User: The target is a bacterial 5-hydroxyisourate hydrolase: MSAITTHVLDTSRGCPASGVLVVLEVGDDGGYREVGRGTTDGDGRQKGLLPPGERPLQGRYRLTFHTGAYYAALGCESFYPTVSILFEIRDPAQHHHVPLLLSPHGYTTYRGS
The starting antibody Fv is: VH: QVQLQQSGPELVRPGVSVKISCKGSGYTFTNDALHWVKQSHAESLEWIGVILPDDGRANYNQKFKDKATMTVDISSSTAYLELARLTSEDSAIYYCARLVLAENPQDYWGQGTLVTVSS VL: DIVMTQTPKFLLVSAGDKVTITCKASQSIDYALTWYQQKPGQSPKLLIYYASTRAAGVPDRFTGSGYGTDFTFTISTVQAEDLAVYFCQQFYSPNFTFGGGTKVEIK

Predicted complex (target, then binder):
Amino acid sequence: MSAITTHVLDTSRGCPASGVLVVLEVGDDGGYREVGRGTTDGDGRQKGLLPPGERPLQGRYRLTFHTGAYYAALGCESFYPTVSILFEIRDPAQHHHVPLLLSPHGYTTYRGS
Amino acid sequence: QVQLQQSGPELVRPGVSVKISCKGSGYTFTNDALHWVKQSHAESLEWIGVILPDDGRANYNQKFKDKATMTVDISSSTAYLELARLTSEDSAIYYCARLVLAENPQDYWGQGTLVTVSS
Amino acid sequence: DIVMTQTPKFLLVSAGDKVTITCKASQSIDYALTWYQQKPGQSPKLLIYYASTRAAGVPDRFTGSGYGTDFTFTISTVQAEDLAVYFCQQFYSPNFTFGGGTKVEIK
Repeated sequence: MSAITTHVLDTSRGCPASGVLVVLEVGDDGGYREVGRGTTDGDGRQKGLLPPGERPLQGRYRLTFHTGAYYAALGCESFYPTVSILFEIRDPAQHHHVPLLLSPHGYTTYRGS
Repeated sequence: QVQLQQSGPELVRPGVSVKISCKGSGYTFTNDALHWVKQSHAESLEWIGVILPDDGRANYNQKFKDKATMTVDISSSTAYLELARLTSEDSAIYYCARLVLAENPQDYWGQGTLVTVSS
Repeated sequence: DIVMTQTPKFLLVSAGDKVTITCKASQSIDYALTWYQQKPGQSPKLLIYYASTRAAGVPDRFTGSGYGTDFTFTISTVQAEDLAVYFCQQFYSPNFTFGGGTKVEIK
């Protein structure tokens, strides 16, 4: 349904990271403008960052994960207040899945399917 | 139904310790962190700390580090808050709370445990 | 510690009025602000998470907004059952501090 999706896994706990705030922005002449947000569900997924049926334009996007607050609510110390991932949409017809493998002192992201 | 059931009121003398229990039911006890909150009066809430039941890891408000000890017993699905060397400043209602982190978050609180320190 | 300054401390309103409560953080907490309601004789109850997301089952008359240091909580059309003390709390970093509370009474 949404053209841009994510999935957050908490590798330090071996489980999905539910309740992580994720903010999507698009680049424009004045910097970055918010175009969507949501929190990850019980499976660690956010599937509705854009309104249903909305197609992204070609351009630069920034996805910000509020991982510090996630770990703080669990009583875990962590290094990153947030994790921001810049990516580019070159073909708006393609789905863009941008997952995050998360631990308190490290993360990995990649383009998924 | 998810419930957090706390132990009953405590009336104690200064200088002793008290141990409050918080029994979780209706969910998998290790799924979510448990928080402890002190309420001294209607407009005064203080965060004591949080404990993660699956490994017992805890993080404390520095103010309470020498006062409070949080533990869990997974086999009984029960969390404990021990308050040491009680003074009149410790008289308050103490809550345990569970926050379910999800797309539509939800919280569950115990009913509170009144601790009264009489001199 | 991050200091949360909550205003006003007290509101006396009529049913149907709009209620506005603010919290100011002593440093940026991004969106990591929670609003709680505590009715007389009850435990606190989560209303708003991440500054603006309503918790499960919370009526749409309760809204929140803000980012960084300045946060606003609103009851668009207050009802008799909204008599309570309202608290903000930051969960940006440990020592998760509360605001001083706002007592809302309905005349």
How does it sit?

Model: Structures and outcomes here are all computed, with no experimental confirmation. Numbering is sequential along each chain; binder residues carry VH or VL, and the rest are the target's.

VH A33, VH V50 and VH L52 surround L74 on a target helix, which VH H35, VL F91 and VL F96 also contact. CDR-H3 makes backbone hydrogen bonds to S18 and T39, while VL Y31 and VL Y50 lie against the strand residue L21.

User: VL A32 in CDR-L1 grazes A69, and VL Y50 in CDR-L2 rests on L21, T39 and A69. What is predicted for binding with VL A32->I/VL Y50->I?

Model: Decline, and a large one. No reliable pose emerges. Isoleucine may crowd the first site or fail to replace the broad ring at the second.

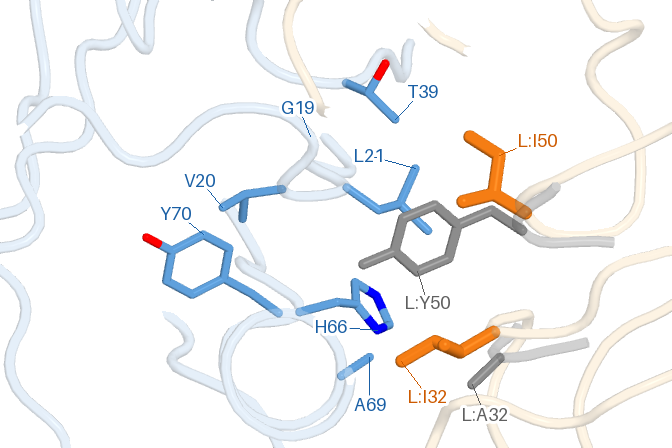
VL A32->I/VL Y50->I, overlaid on the earlier pose near L21, T39 and A69, with old side chains gray, new ones orange and target residues blue. Each close-up shows one of several predicted models, with close polar atoms joined by dashes; a bond that most other predictions lack is treated as absent in the text.

User: VL Y31 in CDR-L1 contacts L21, R37 and H66, hydrogen-bonding to R37. Is the target predicted to be bound less tightly after VL Y31->E/VL Y50->G?

Model: Yes, far less tightly, with no dependable pose. Glutamate might pair with R37, but that probably cannot replace two aromatic surfaces.

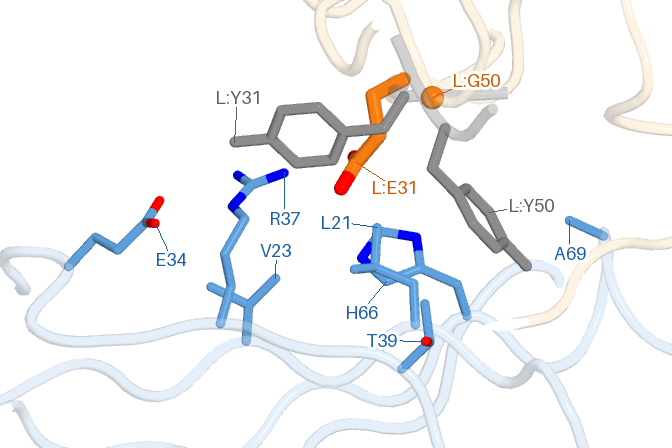
VL Y31->E/VL Y50->G near L21, R37, T39 and H66.

User: VL F91 in CDR-L3 leans on A69. Could VL Y31->A/VL F91->L weaken the interaction?

Model: Yes, it is predicted to weaken it greatly. The placement becomes uncertain, plausibly because both substitutions remove rings that support it.

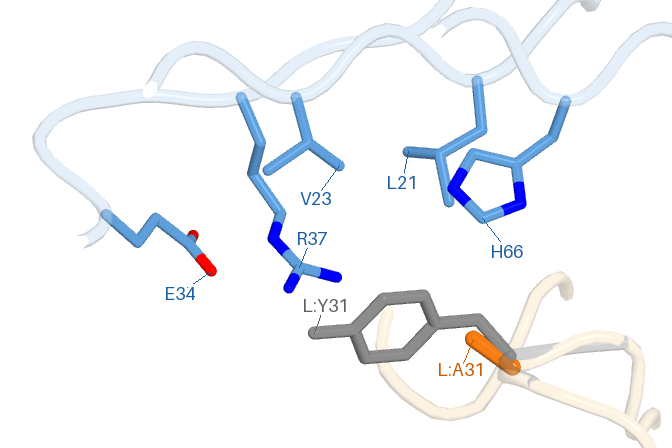
VL Y31->A, overlaid on the earlier pose near L21, R37 and H66.

User: VL D30 in CDR-L1 brushes H66 and T82, and VL S52 in CDR-L2 brushes R37. What is the predicted verdict on VL D30->L/VL S52->L: tighter, looser or the same?

Model: Tighter, making this the running best. Both leucines keep those light contacts, and VL L30 also reaches P81. Nonpolar surface may suit this rim, though such faint contacts explain little.

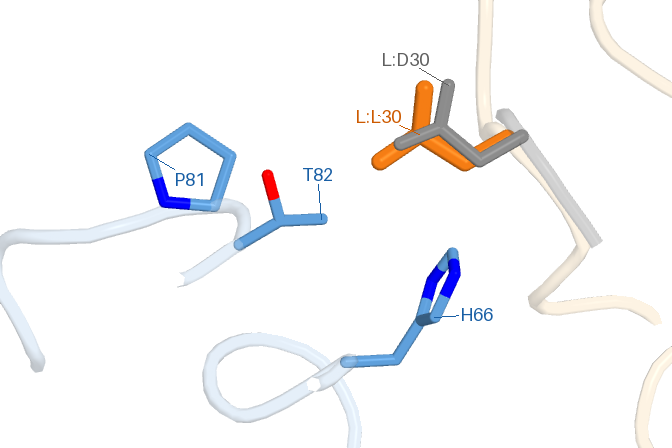
VL D30->L beside H66, P81 and T82.

User: VH A102 in CDR-H3 skims S18, G19, T39 and T40. How would VH A102->P/VL A32->G change the interaction?

Model: It would weaken it sharply, by prediction. The proline skims only S18 and T39, and the glycine has no stable contact. The hydrogen bonds from VH L101 to S18 and VH N59 to G75 vanish, as does VL F91's packing on A69. Altered backbone flexibility may shift the loops.

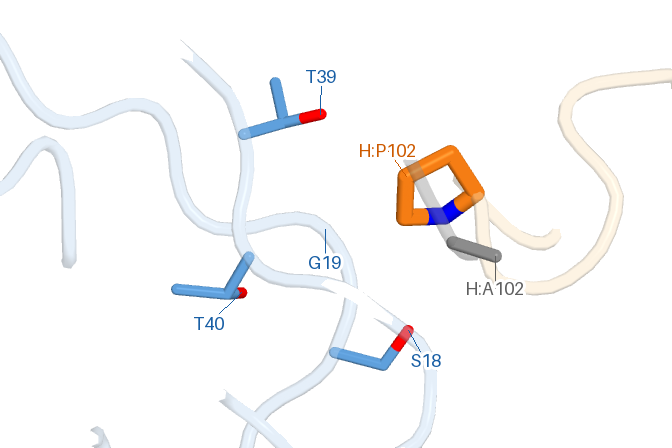
VH A102->P near S18, G19, T39 and T40.

User: VL F96 in CDR-L3 sits against A72. What verdict describes the expected effect of VL A32->F/VL F96->W?

Model: Decline, a steep one. The complex has no trustworthy pose, perhaps because the larger side chains crowd the helix.

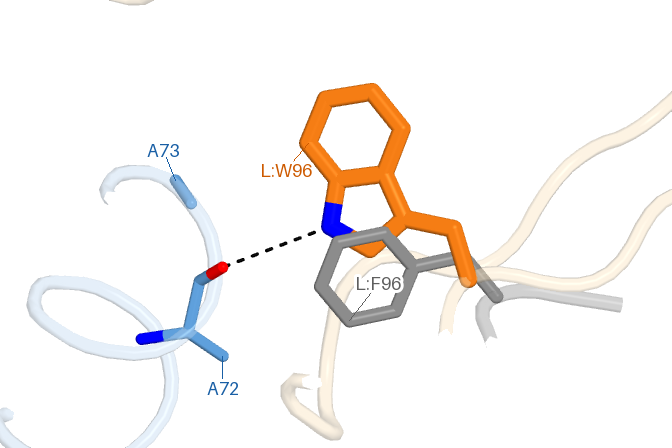
VL F96->W beside A72 and A73.

User: In the running best, VH N59 in CDR-H2 contacts G75 and hydrogen-bonds to its backbone, and VL Y50 also bonds to the G19 backbone. Should binding be less tight after VH N59->Q/VL Y50->K?

Model: Yes, much less tight in the prediction, and the pose is unresolved. Lysine lacks a flat face for L21, and glutamine may overshoot G75.

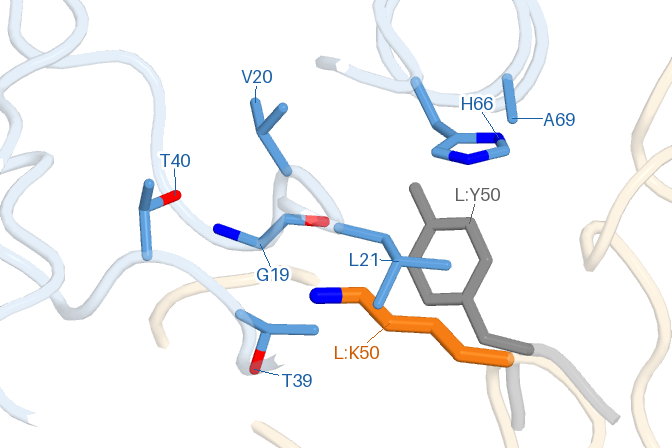
VL Y50->K, overlaid on the earlier pose near G19, L21, T39 and A69.

User: VH R57 in CDR-H2 only grazes C76. Could VH R57->M/VL Y31->D weaken binding?

Model: Yes, a severe weakening is predicted, without a reliable pose. I suspect the tyrosine's loss, since it makes far more contact than the arginine.

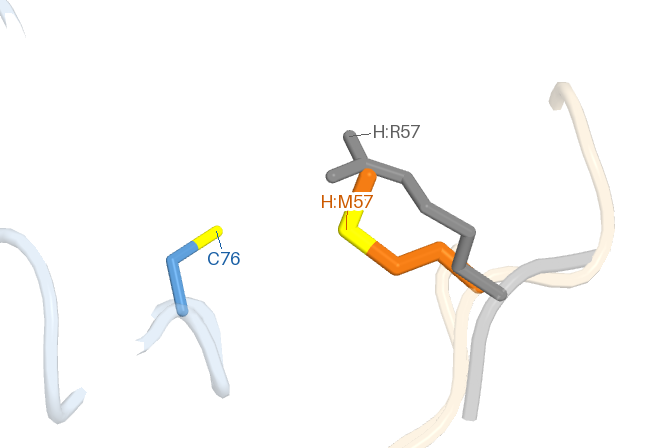
VH R57->M, overlaid on the earlier pose near C76.

User: VH H35 in CDR-H1 now lightly touches A73. Is VH H35->M/VL F91->A predicted to bind tighter, looser or the same?

Model: Looser. The methionine makes no lasting contact and the alanine just brushes A69 and A72. VH L101 gains packing on Y70, apparently too little to offset the reduced grip on the helix.

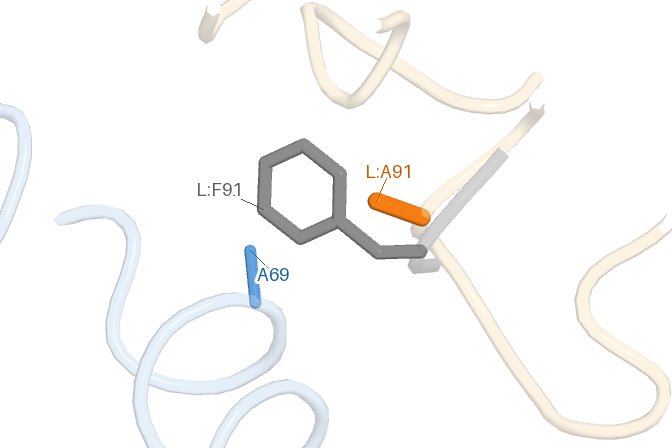
VL F91->A beside A69.

User: How would VH N59->D/VL Y50->S, at the G75 and L21 contacts, change the interaction?

Model: It is expected to weaken it greatly, and no convincing pose forms. Serine keeps a hydroxyl without the ring's reach, and aspartate loses asparagine's hydrogen-bond donor; either could matter.

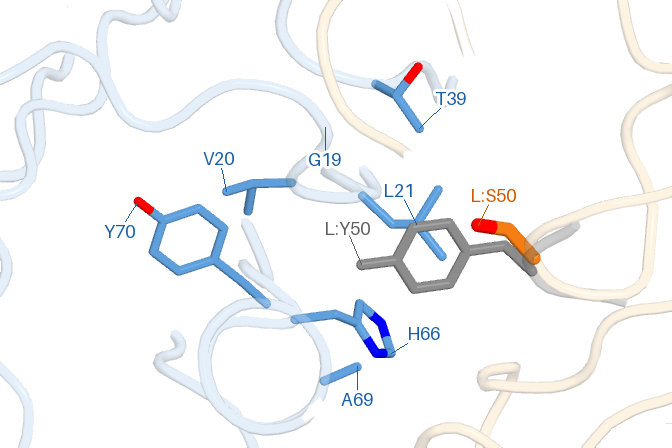
VL Y50->S, overlaid on the earlier pose near G19, L21, T39 and A69.

User: VH E103 in CDR-H3 lies against D41. What is the predicted consequence of VH E103->V/VL Y31->L?

Model: Decline, by a wide margin. The leucine keeps L21 and H66 but loses R37, while the valine only skims S18 and G19. VH L101 loses its S18 bond, and VH R57 nears the like-charged R13. Nonpolar bulk alone seems a poor substitute for this tyrosine.

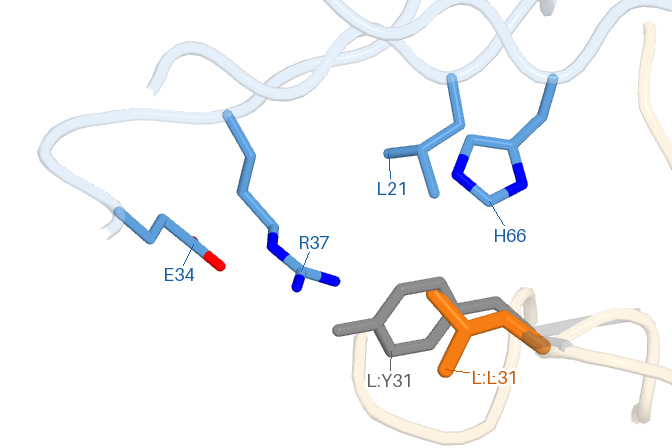
VL Y31->L near L21, R37 and H66.

User: VL Y50 and VL F91 both touch A69. Is the target predicted to be held less tightly after VL Y50->E/VL F91->M?

Model: Yes, far less tightly, with the placement uncertain. Flexible side chains, one of them charged, probably cover this largely nonpolar patch poorly.

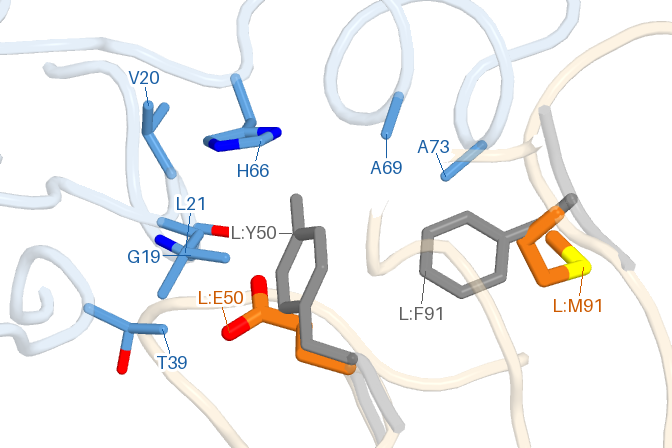
VL Y50->E/VL F91->M, overlaid on the earlier pose near L21, T39 and A69.

User: VH V100 and VH D107 in CDR-H3 have no stable target contact. Could VH V100->D/VH D107->G weaken the interaction?

Model: Unlikely; it is predicted to strengthen it, and the pair joins the running best. Neither new residue holds a target contact, but VH L101's backbone bond moves from S18 to T39, and VH A102 settles against D41. The effect is probably indirect, through loop shape.

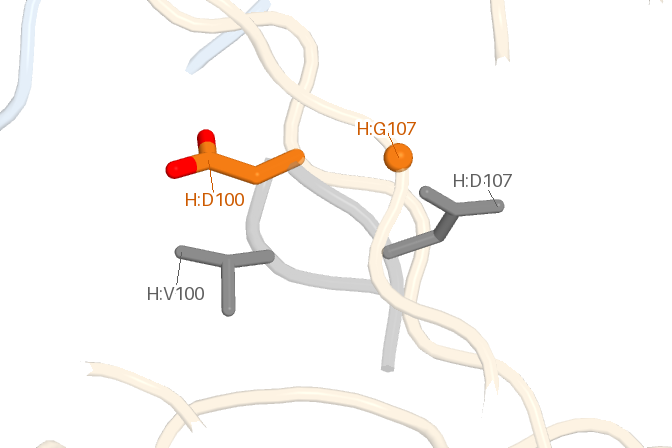
VH V100->D/VH D107->G, with no target residue close enough to draw.

User: VH H35 now hydrogen-bonds to the A73 backbone, and VH E103 sits against the like-charged D41. What is the predicted verdict on VH H35->L/VH E103->N?

Model: Looser. The asparagine keeps D41 without the repulsion and bonds to Q46, but the leucine loses A73, and VL Y50 loses its G19 bond. Those losses may outweigh the charge relief.

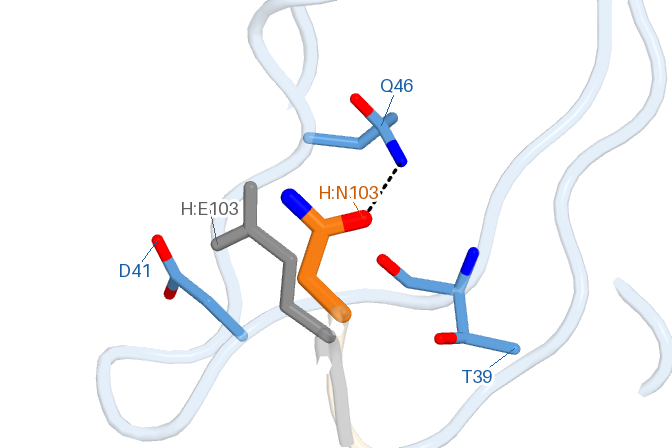
VH E103->N near T39, D41 and Q46.

User: VH L52 in CDR-H2 presses on L74, and VL S93 in CDR-L3 brushes A72. How would VH L52->F/VL S93->A change the interaction?

Model: The prediction is that it would weaken it. The alanine still brushes A72, the phenylalanine spans A73, L74 and G75, and VH R57 bonds to the L74 backbone. However, VH A33 loses its packing on L74, VH N59 its packing on G75, and VH H35 its A73 bond. The ring may push its neighbors off the helix.

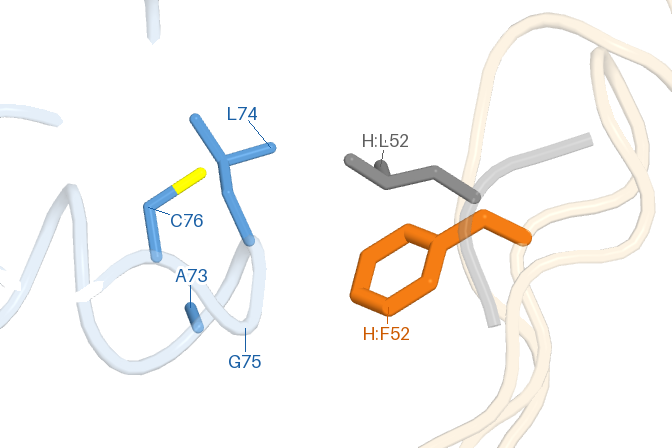
VH L52->F beside A73, L74 and G75.

User: VH L101 rests on G19 and bonds through its backbone to T39, while VL F96 contacts A72 and A73. What verdict describes the predicted effect of VH L101->F/VL F96->S?

Model: Improvement, so both are carried forward. The phenylalanine keeps the T39 bond but not the G19 packing. The serine has no stable contact, yet VL P94 now meets A72, G75 and C76. The smaller side chain may let CDR-L3 settle closer, though neither substitution is tested alone.

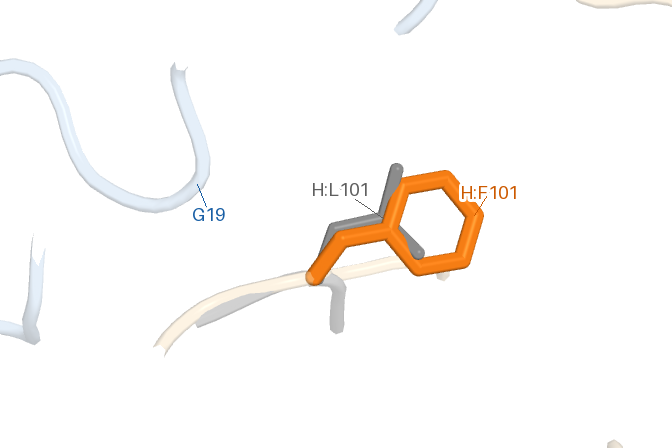
VH L101->F beside G19.

User: Which design is best overall?

Model: The one combining VL D30->L/VL S52->L, VH V100->D/VH D107->G and VH L101->F/VL F96->S: VH: QVQLQQSGPELVRPGVSVKISCKGSGYTFTNDALHWVKQSHAESLEWIGVILPDDGRANYNQKFKDKATMTVDISSSTAYLELARLTSEDSAIYYCARLDFAENPQGYWGQGTLVTVSS VL: DIVMTQTPKFLLVSAGDKVTITCKASQSILYALTWYQQKPGQSPKLLIYYALTRAAGVPDRFTGSGYGTDFTFTISTVQAEDLAVYFCQQFYSPNSTFGGGTKVEIK
It is predicted to bind far better than the start, with a confident interface. In this structure VH D100 hydrogen-bonds to S18, VH D54 forms a salt bridge with R13, and VL L30 lies against H66.

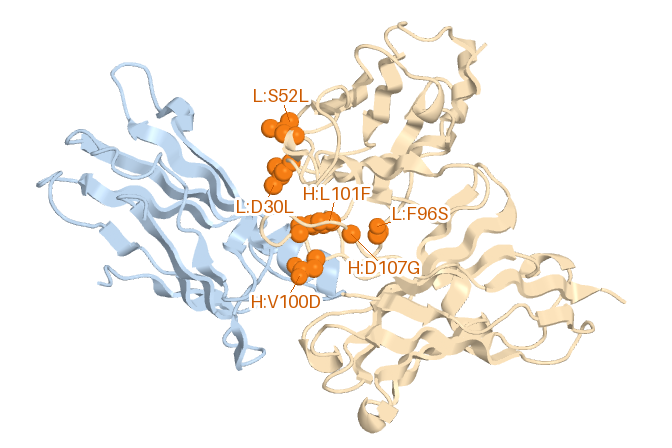
The whole final complex, with the target pale blue, the binder pale orange and side chains that differ from the start as orange spheres.

User: What does this target want from a binder?

Model: The predictions favor tyrosines at VL 31 and VL 50, whose rings cover L21 and its surroundings while hydrogen-bonding to R37 and G19. Along the helix and following loop, they favor aromatic VL F91 on A69, compact nonpolar VH A33, VH V50 and VH L52 around L74, polar VH H35 and VH N59 by A73 and G75, and VL P94 against A72. CDR-H3 seems to need a shape that presents its backbone to T39, and the rim accepts leucines at VL 30 and VL 52.

They disfavor replacing either tyrosine, VL F91, VH H35 or VH N59, resizing VL A32, enlarging VH L52 or VL F96, and putting proline at VH 102. Both variants removing the charge of VH E103 also fare worse, despite nearby D41. Every step pairs two substitutions, so each single-position preference remains an inference.